# Swapping side chains on a minibinder for YbeY

The target is endoribonuclease YbeY from Chloroflexota.

Target sequence: MVTHPPSRLTLEHPPNTPSPPQEEGIMVTLQVKRNIRLLVEKSKLLQAAQLTLDMAELAQKAELGIVIGNDEFIRSLNKKYRQVDAPTDVLSFTAGEVDPDTSDLYLGDVVISLPRAQEQANTGGHLLVEELQLLVVHGSLHLLGYDHVEASEKNKMQAAQDKILGELGVRAIGKL

Starting binder: MILLRFRHRRRTYFLVITREDLERFGLGPRPGSRRKALALSDETVRRRGVDPDEFRRFIQRNYPDAIFFETDEEEDDR

Predicted complex (target, then binder):
Amino acid sequence: MVTHPPSRLTLEHPPNTPSPPQEEGIMVTLQVKRNIRLLVEKSKLLQAAQLTLDMAELAQKAELGIVIGNDEFIRSLNKKYRQVDAPTDVLSFTAGEVDPDTSDLYLGDVVISLPRAQEQANTGGHLLVEELQLLVVHGSLHLLGYDHVEASEKNKMQAAQDKILGELGVRAIGKL
Amino acid sequence: MILLRFRHRRRTYFLVITREDLERFGLGPRPGSRRKALALSDETVRRRGVDPDEFRRFIQRNYPDAIFFETDEEEDDR
């Protein structure tokens, strides 16, 4: 393993992101596709994922990845995976198996389109960071097995999402 | 199809790969698995009897639209 020179996320902000991603038993990575300028605090997105995993009360160390991309990138994933040739705001790719070497539970990856998130925040009249936190929570709940295809499942997922967003101080967004 | 996260040296490759290509290398998920994502490291690939550089070359040749991230700094290795 070779440590890369500081390819730090290009979040343009004063040095207020000593993002201590160390939650006991939780490891969240956040990666931003090259040439995307993420103007929100990375720590807030990590917090959203960490809180979601905390509230699931997992018995073992869990990992998940968050990738922020553009419309073209998520469209290519959507086409290859769901055979839908269109952008979307978020995709979740569930793994859900224990790494035999580390004993860590790899939950999977959440991939978010920044342009879609920005458009949805503008339409909804709320901040981009709030929309991104919503999408992270939503995607992470999918990795944990929540779904909204049937009404009873939708109600459970909505309740979980509302609770988590409430803890984050993000009010009244993200109707399923 | 599987969303693959492959940590190789100072890069993490991120791509959609077929189950068939993974199975050809003995790197695929267990039979019957419904997983949609897989994370591999050089160590895991070697333990499965595969040369990580050979697998990386296969990815670059057969999946030219794969993206990669540079390895994050581990100065905050807490």

Every structure and binding outcome here is computed, and none has been measured.

## V16→I

Does a larger side chain help at binder V16, a strand residue resting against the target's K80? The swap makes no appreciable predicted difference, so the starting design remains the reference, the best design so far. The pose shifts and isoleucine also reaches target L77 and Y81, but the wider contact brings no evident gain.

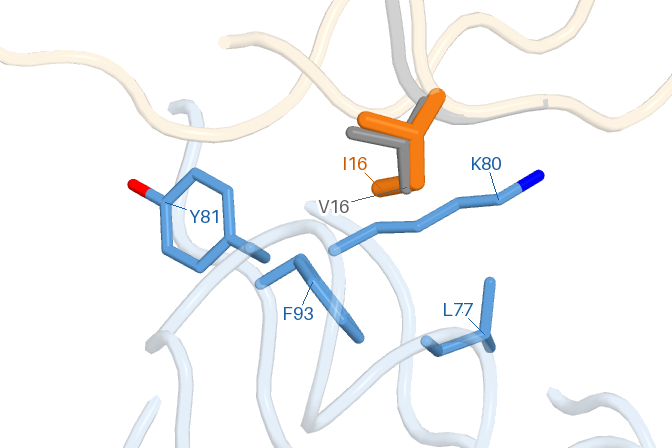
V16→I near target L77, K80 and Y81, with the old side chain gray, the new one orange and target residues blue. Dashes in these pictures mark polar contacts in a single prediction; some don't hold up in repeat predictions, and the text doesn't count them.

## E73→A

What happens when binder E73, a loop residue with no consistent target contact, loses its charge? The design scores level with the reference. Alanine makes no lasting contact either, suggesting the acid contributes little.

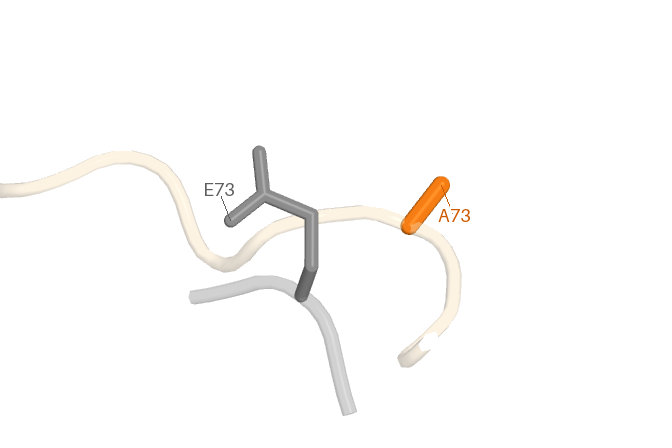
E73→A, with the old binder overlaid on the new pose and no target residue close enough to draw.

## E73→K

Does reversing the charge of that same unengaged glutamate matter? Predicted binding is essentially unchanged. Lysine finds no steady partner, and although binder F68 now meets target R34, neither swap at position 73 is kept.

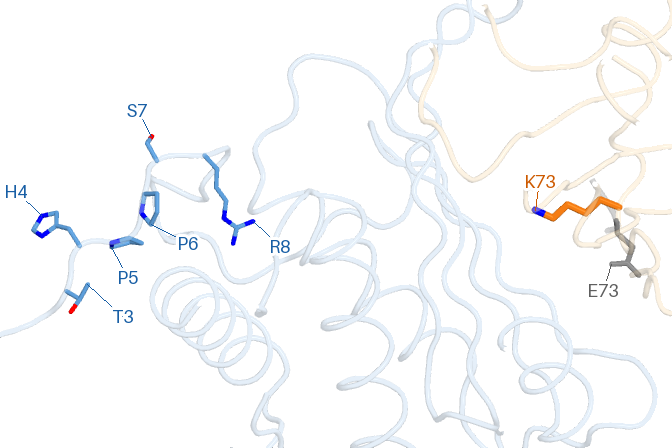
E73→K beside target residues T3 through R8.

## K36→Q

Binder K36, in a loop, lies against target Y81 and F93 and shares a backbone hydrogen bond with T94. How does a neutral amide fare here?

It scores above the reference and is carried forward. In a shifted pose, glutamine keeps those contacts and adds hydrogen bonds to the backbone and side chain of T94. An amide can both donate and accept hydrogen bonds, which probably suits this strand edge better than lysine's charged tip.

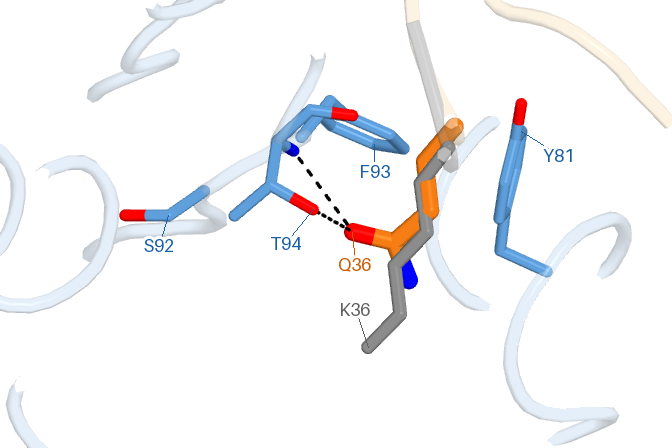
K36→Q with target Y81, F93 and T94.

## R35→T

Can threonine replace binder R35, a loop residue that contacts target A95 and E97 and forms a salt bridge with the latter? In silico the two designs tie, and the reference stays. Threonine only brushes T94, A95 and E97, so the salt bridge seems dispensable, perhaps because water competes for it.

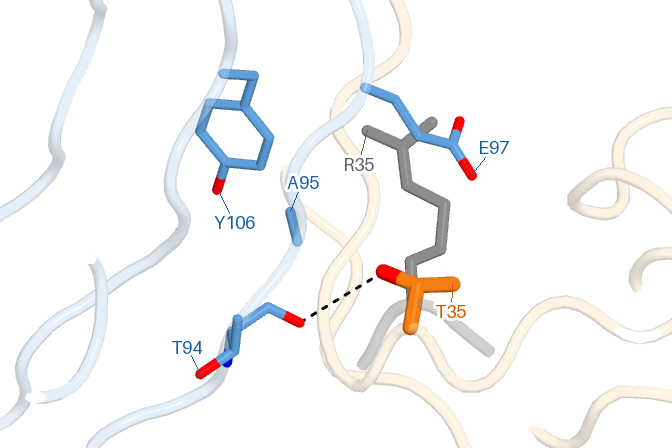
R35→T with target T94, A95 and E97.

## L3→Q

Binder L3, on the first strand, sits against target F93 and D109. Will a polar side chain serve? The variant is a poorer predicted binder and is dropped. Glutamine keeps F93 but loses D109, and new contacts from binder Q36 to target T94 and binder A37 to target Y106 do not compensate. Leucine is likely the better cover for F93's nonpolar ring.

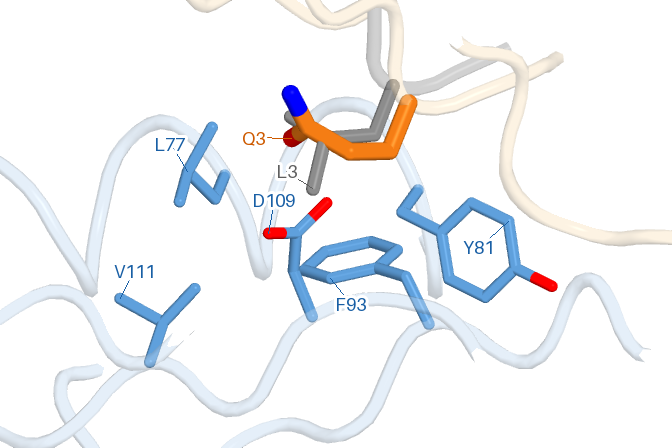
L3→Q with target F93 and D109.

## F69→T

What if binder F69, lying across target Q31, V32 and V67 from the fourth strand, becomes small and polar? The predicted effect is strongly negative. Threonine hydrogen-bonds to Q31 but leaves both valines, while binder R5 loses its bond to Q31 and binder L3 parts from target D109. The broad nonpolar ring appears to be worth much more than the new hydrogen bond.

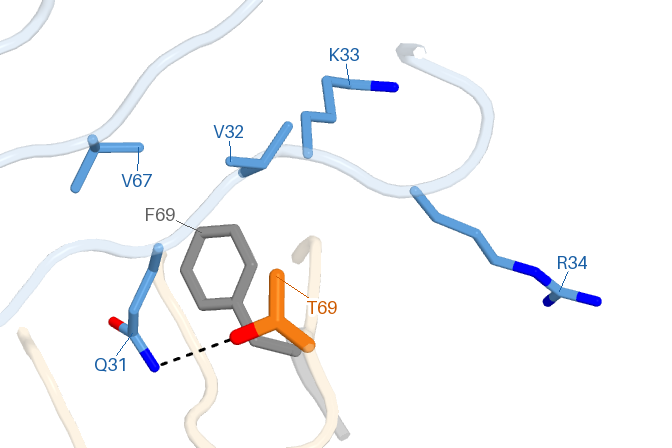
F69→T with target Q31, V32 and V67.

## A37→M

Binder A37, on the third strand, touches target F93 and pairs its backbone with T94. Is there room for methionine? The variant scores far below the reference. Methionine reaches F93 and D109, but the pose moves, the backbone bond to T94 disappears, and binder F14 leaves target D109 and V111. The longer side chain probably wedges the paired backbones apart.

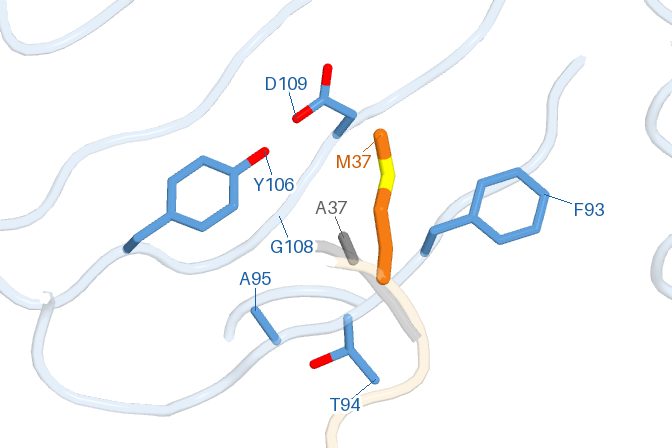
A37→M with target F93, T94 and D109.

## I67→Q

Can glutamine stand in for binder I67, which meets target K33 and F73 from the fourth strand? The swap is predicted to weaken binding sharply. Glutamine still touches F73 and hydrogen-bonds to K33, while binder L3 loses target D109. Isoleucine likely fits better against the aromatic ring and lysine's hydrocarbon stem, and its branched shape also favors a strand.

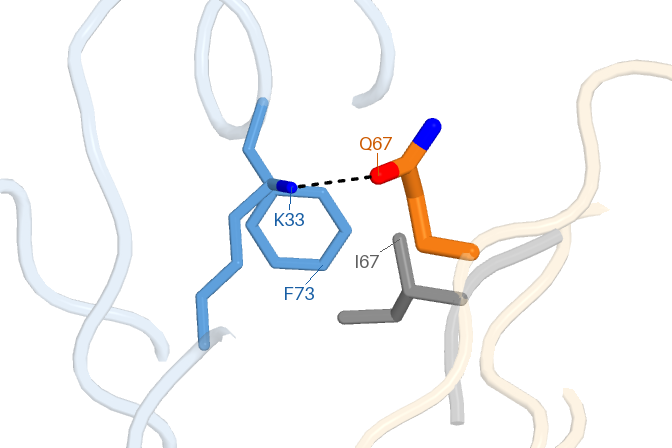
I67→Q with target K33 and F73.

## Q36→D

Binder Q36 touches target Y81 and F93 and is hydrogen-bonded to T94 through both backbone and side chain. What does a shorter, acidic residue do? It underperforms in silico, so glutamine stays. Aspartate keeps the backbone pairing and F93 but loses Y81 and the side-chain bonds to T94, plausibly because it lacks the reach and cannot donate a hydrogen bond.

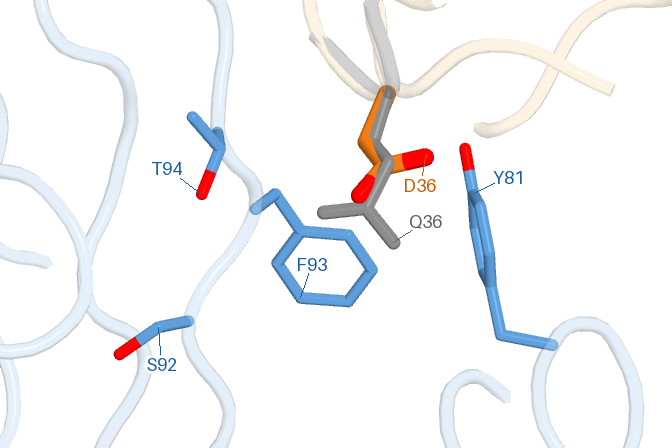
Q36→D with target Y81, F93 and T94.

## R35→K

Does it matter which basic residue supplies binder R35's contact with target A95 and salt bridge with E97? The predicted effect is neutral, and arginine remains. Lysine reproduces both interactions. Since threonine also scores level, this position looks tolerant.

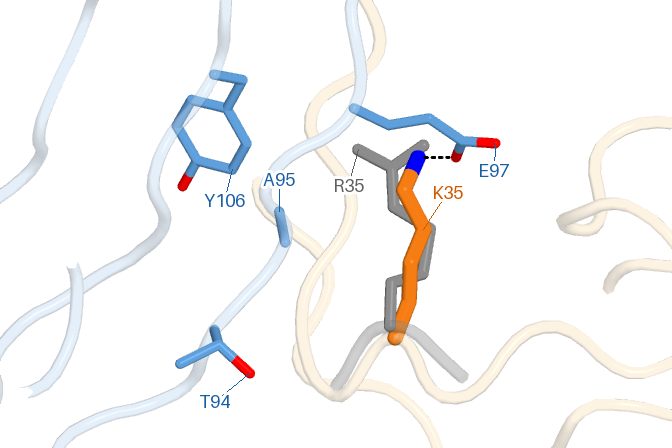
R35→K with target A95 and E97.

## F69→H

Could another ring take over binder F69's place against target Q31, V32 and V67? Histidine yields a much poorer predicted binder. It touches V32 and K33 and hydrogen-bonds to the V32 backbone, but no longer rests against Q31 or V67. As with threonine, a polar bond apparently cannot replace phenylalanine's larger, greasier surface.

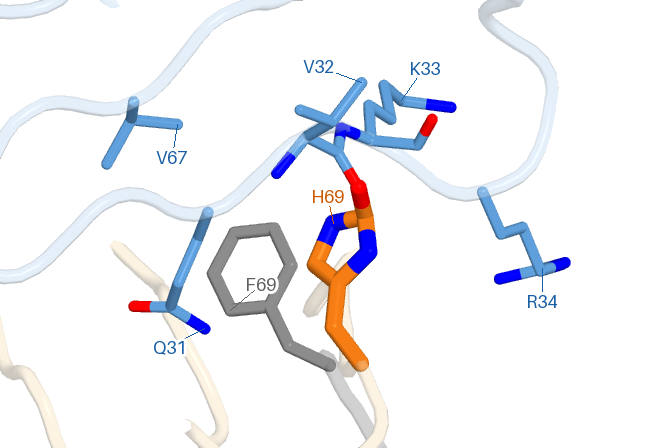
F69→H with target Q31, V32, K33 and V67.

## I2→N

Binder I2, on the first strand, only grazes target Y81. What follows from making it asparagine? The design scores below the reference. Asparagine grazes Y81 too, though binder Q36 loses touch with that tyrosine. The contacts at position 2 do not explain the drop, and the binder's own fold may be involved.

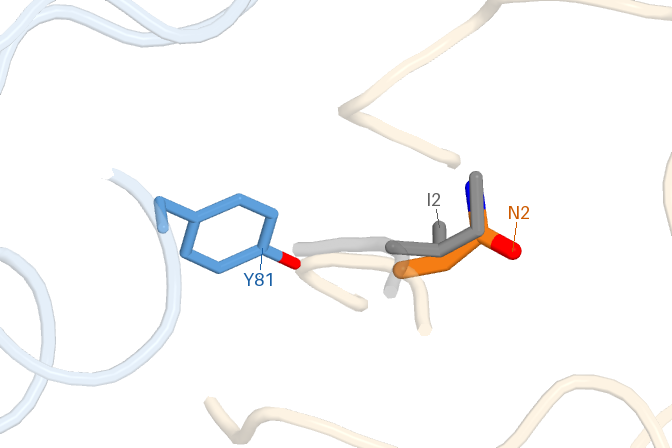
I2→N beside target Y81.

## I2→L

And if I2, with its faint touch on target Y81, becomes leucine? The result is a draw in silico, and isoleucine stays. Leucine has no consistent target contact, which suggests that nonpolar character matters more here than reaching Y81.

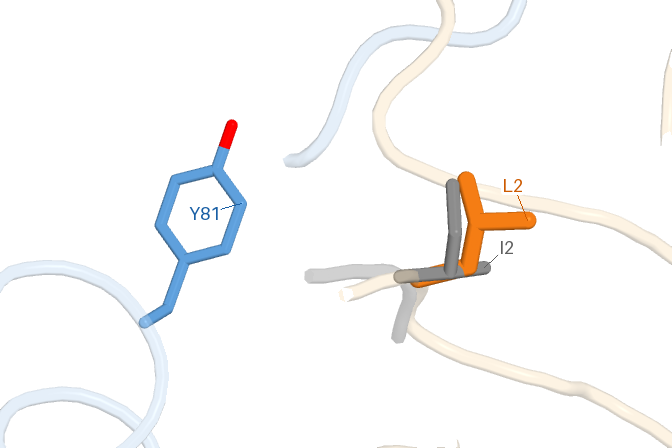
I2→L beside target Y81.

## R5→F

Binder R5, on the first strand, hydrogen-bonds to target Q31 and forms a salt bridge with D109. How does an aromatic residue do in its place? It underperforms heavily in silico, and the binder cannot be placed reliably on the target. No new contacts can be read, but phenylalanine can make neither polar interaction, so arginine is probably an anchor.

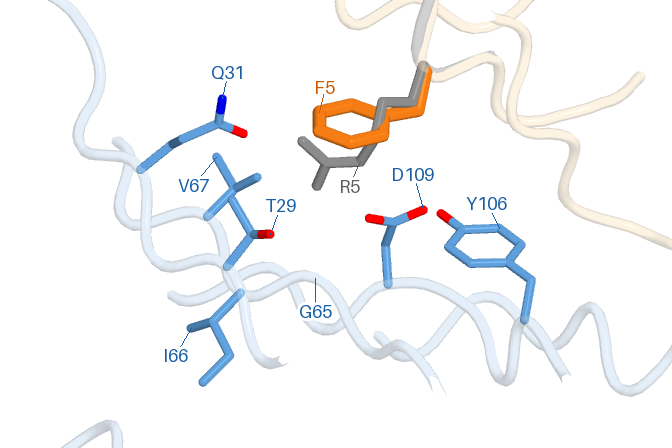
R5→F overlaid on the earlier design's pose, with target Q31, Y106 and D109.

## A39→L

What does extra bulk do at binder A39, which touches target Y106 from the third strand? The swap is predicted to strengthen binding, and this design becomes the reference. Leucine also lies against Y106, and binder R5 gains a hydrogen bond to that tyrosine. The larger side chain may cover the ring more fully and steady it for R5.

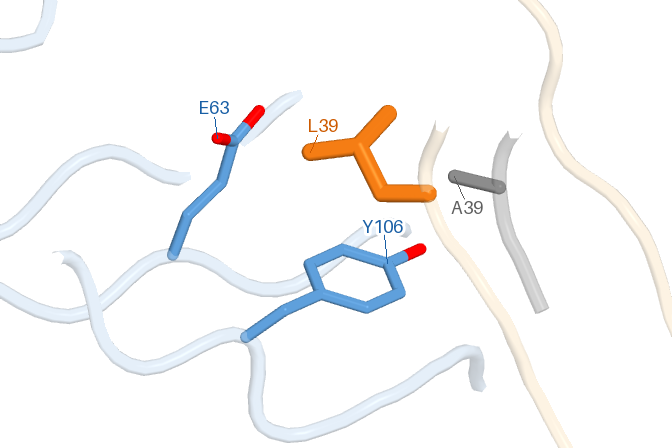
A39→L with target E63 and Y106.

## L39→H

Can histidine do the job of binder L39 against target Y106? The predicted effect is large and negative, so leucine stays. Histidine still contacts Y106, but binder R5 loses its bond to that residue and binder R7 loses a salt bridge with target E63. The polar ring seems to unsettle the surrounding interactions.

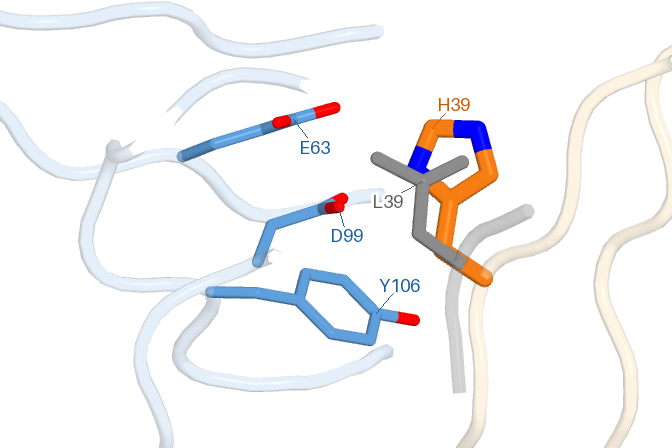
L39→H with target E63 and Y106.

## V16→T

Binder V16 now rests against target K80 and Y81. What does a hydroxyl in place of a methyl do? The variant outperforms the reference in silico and is kept. Threonine preserves both contacts and hydrogen-bonds to Y81. Given isoleucine's neutral result on the starting design, the gain probably comes from adding a polar partner while keeping valine's shape.

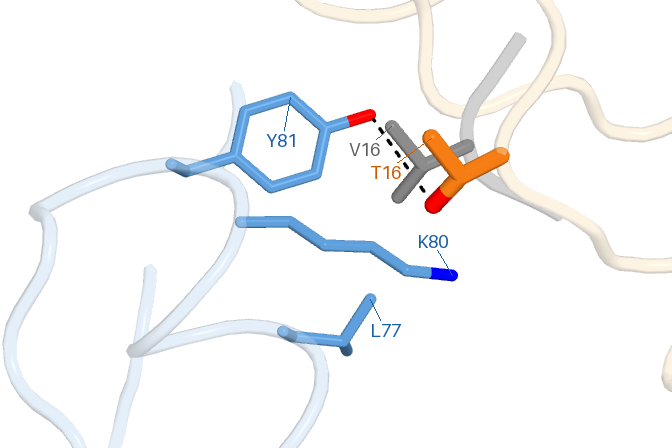
V16→T with target L77, K80 and Y81.

## What YbeY wants from a binder

The best design combines K36→Q, A39→L and V16→T. It scores far above the start, and its interface is predicted with confidence.

Final binder: MILLRFRHRRRTYFLTITREDLERFGLGPRPGSRRQALLLSDETVRRRGVDPDEFRRFIQRNYPDAIFFETDEEEDDR

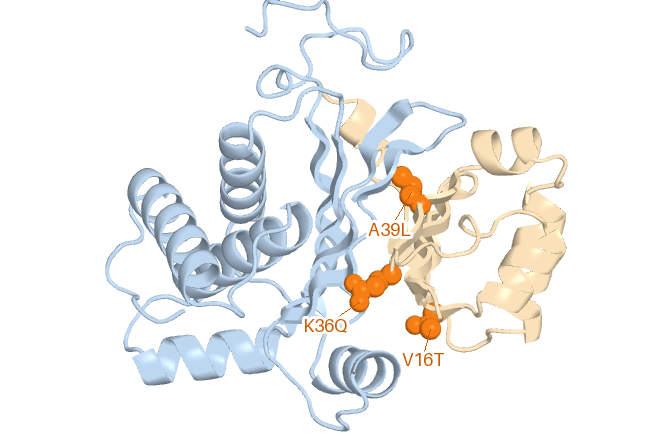
The final complex, with the target pale blue, the binder pale orange and the changed side chains as orange spheres.

The predictions favor nonpolar side chains at much of the interface: binder L3 against target F93, L39 against Y106, I67 against K33 and F73, and F69 across Q31, V32 and V67. Binder F14 also covers target V67, F73 and V111, but was never varied.

Polar residues are favored at specific sites: binder R5 with target Q31, Y106 and D109, Q36 with T94, and T16 with Y81. Binder position 37 seems to need a small residue so its backbone can pair with target T94. Positions 35 and 73 tolerate the swaps tried, while position 2 prefers to stay nonpolar.

The models argue against bulk at binder position 37, aspartate at 36, losing the arginine at 5, and polar replacements at 3, 39, 67 or 69, even those that gain a hydrogen bond. New hydrogen bonds appear to pay when the existing packing survives.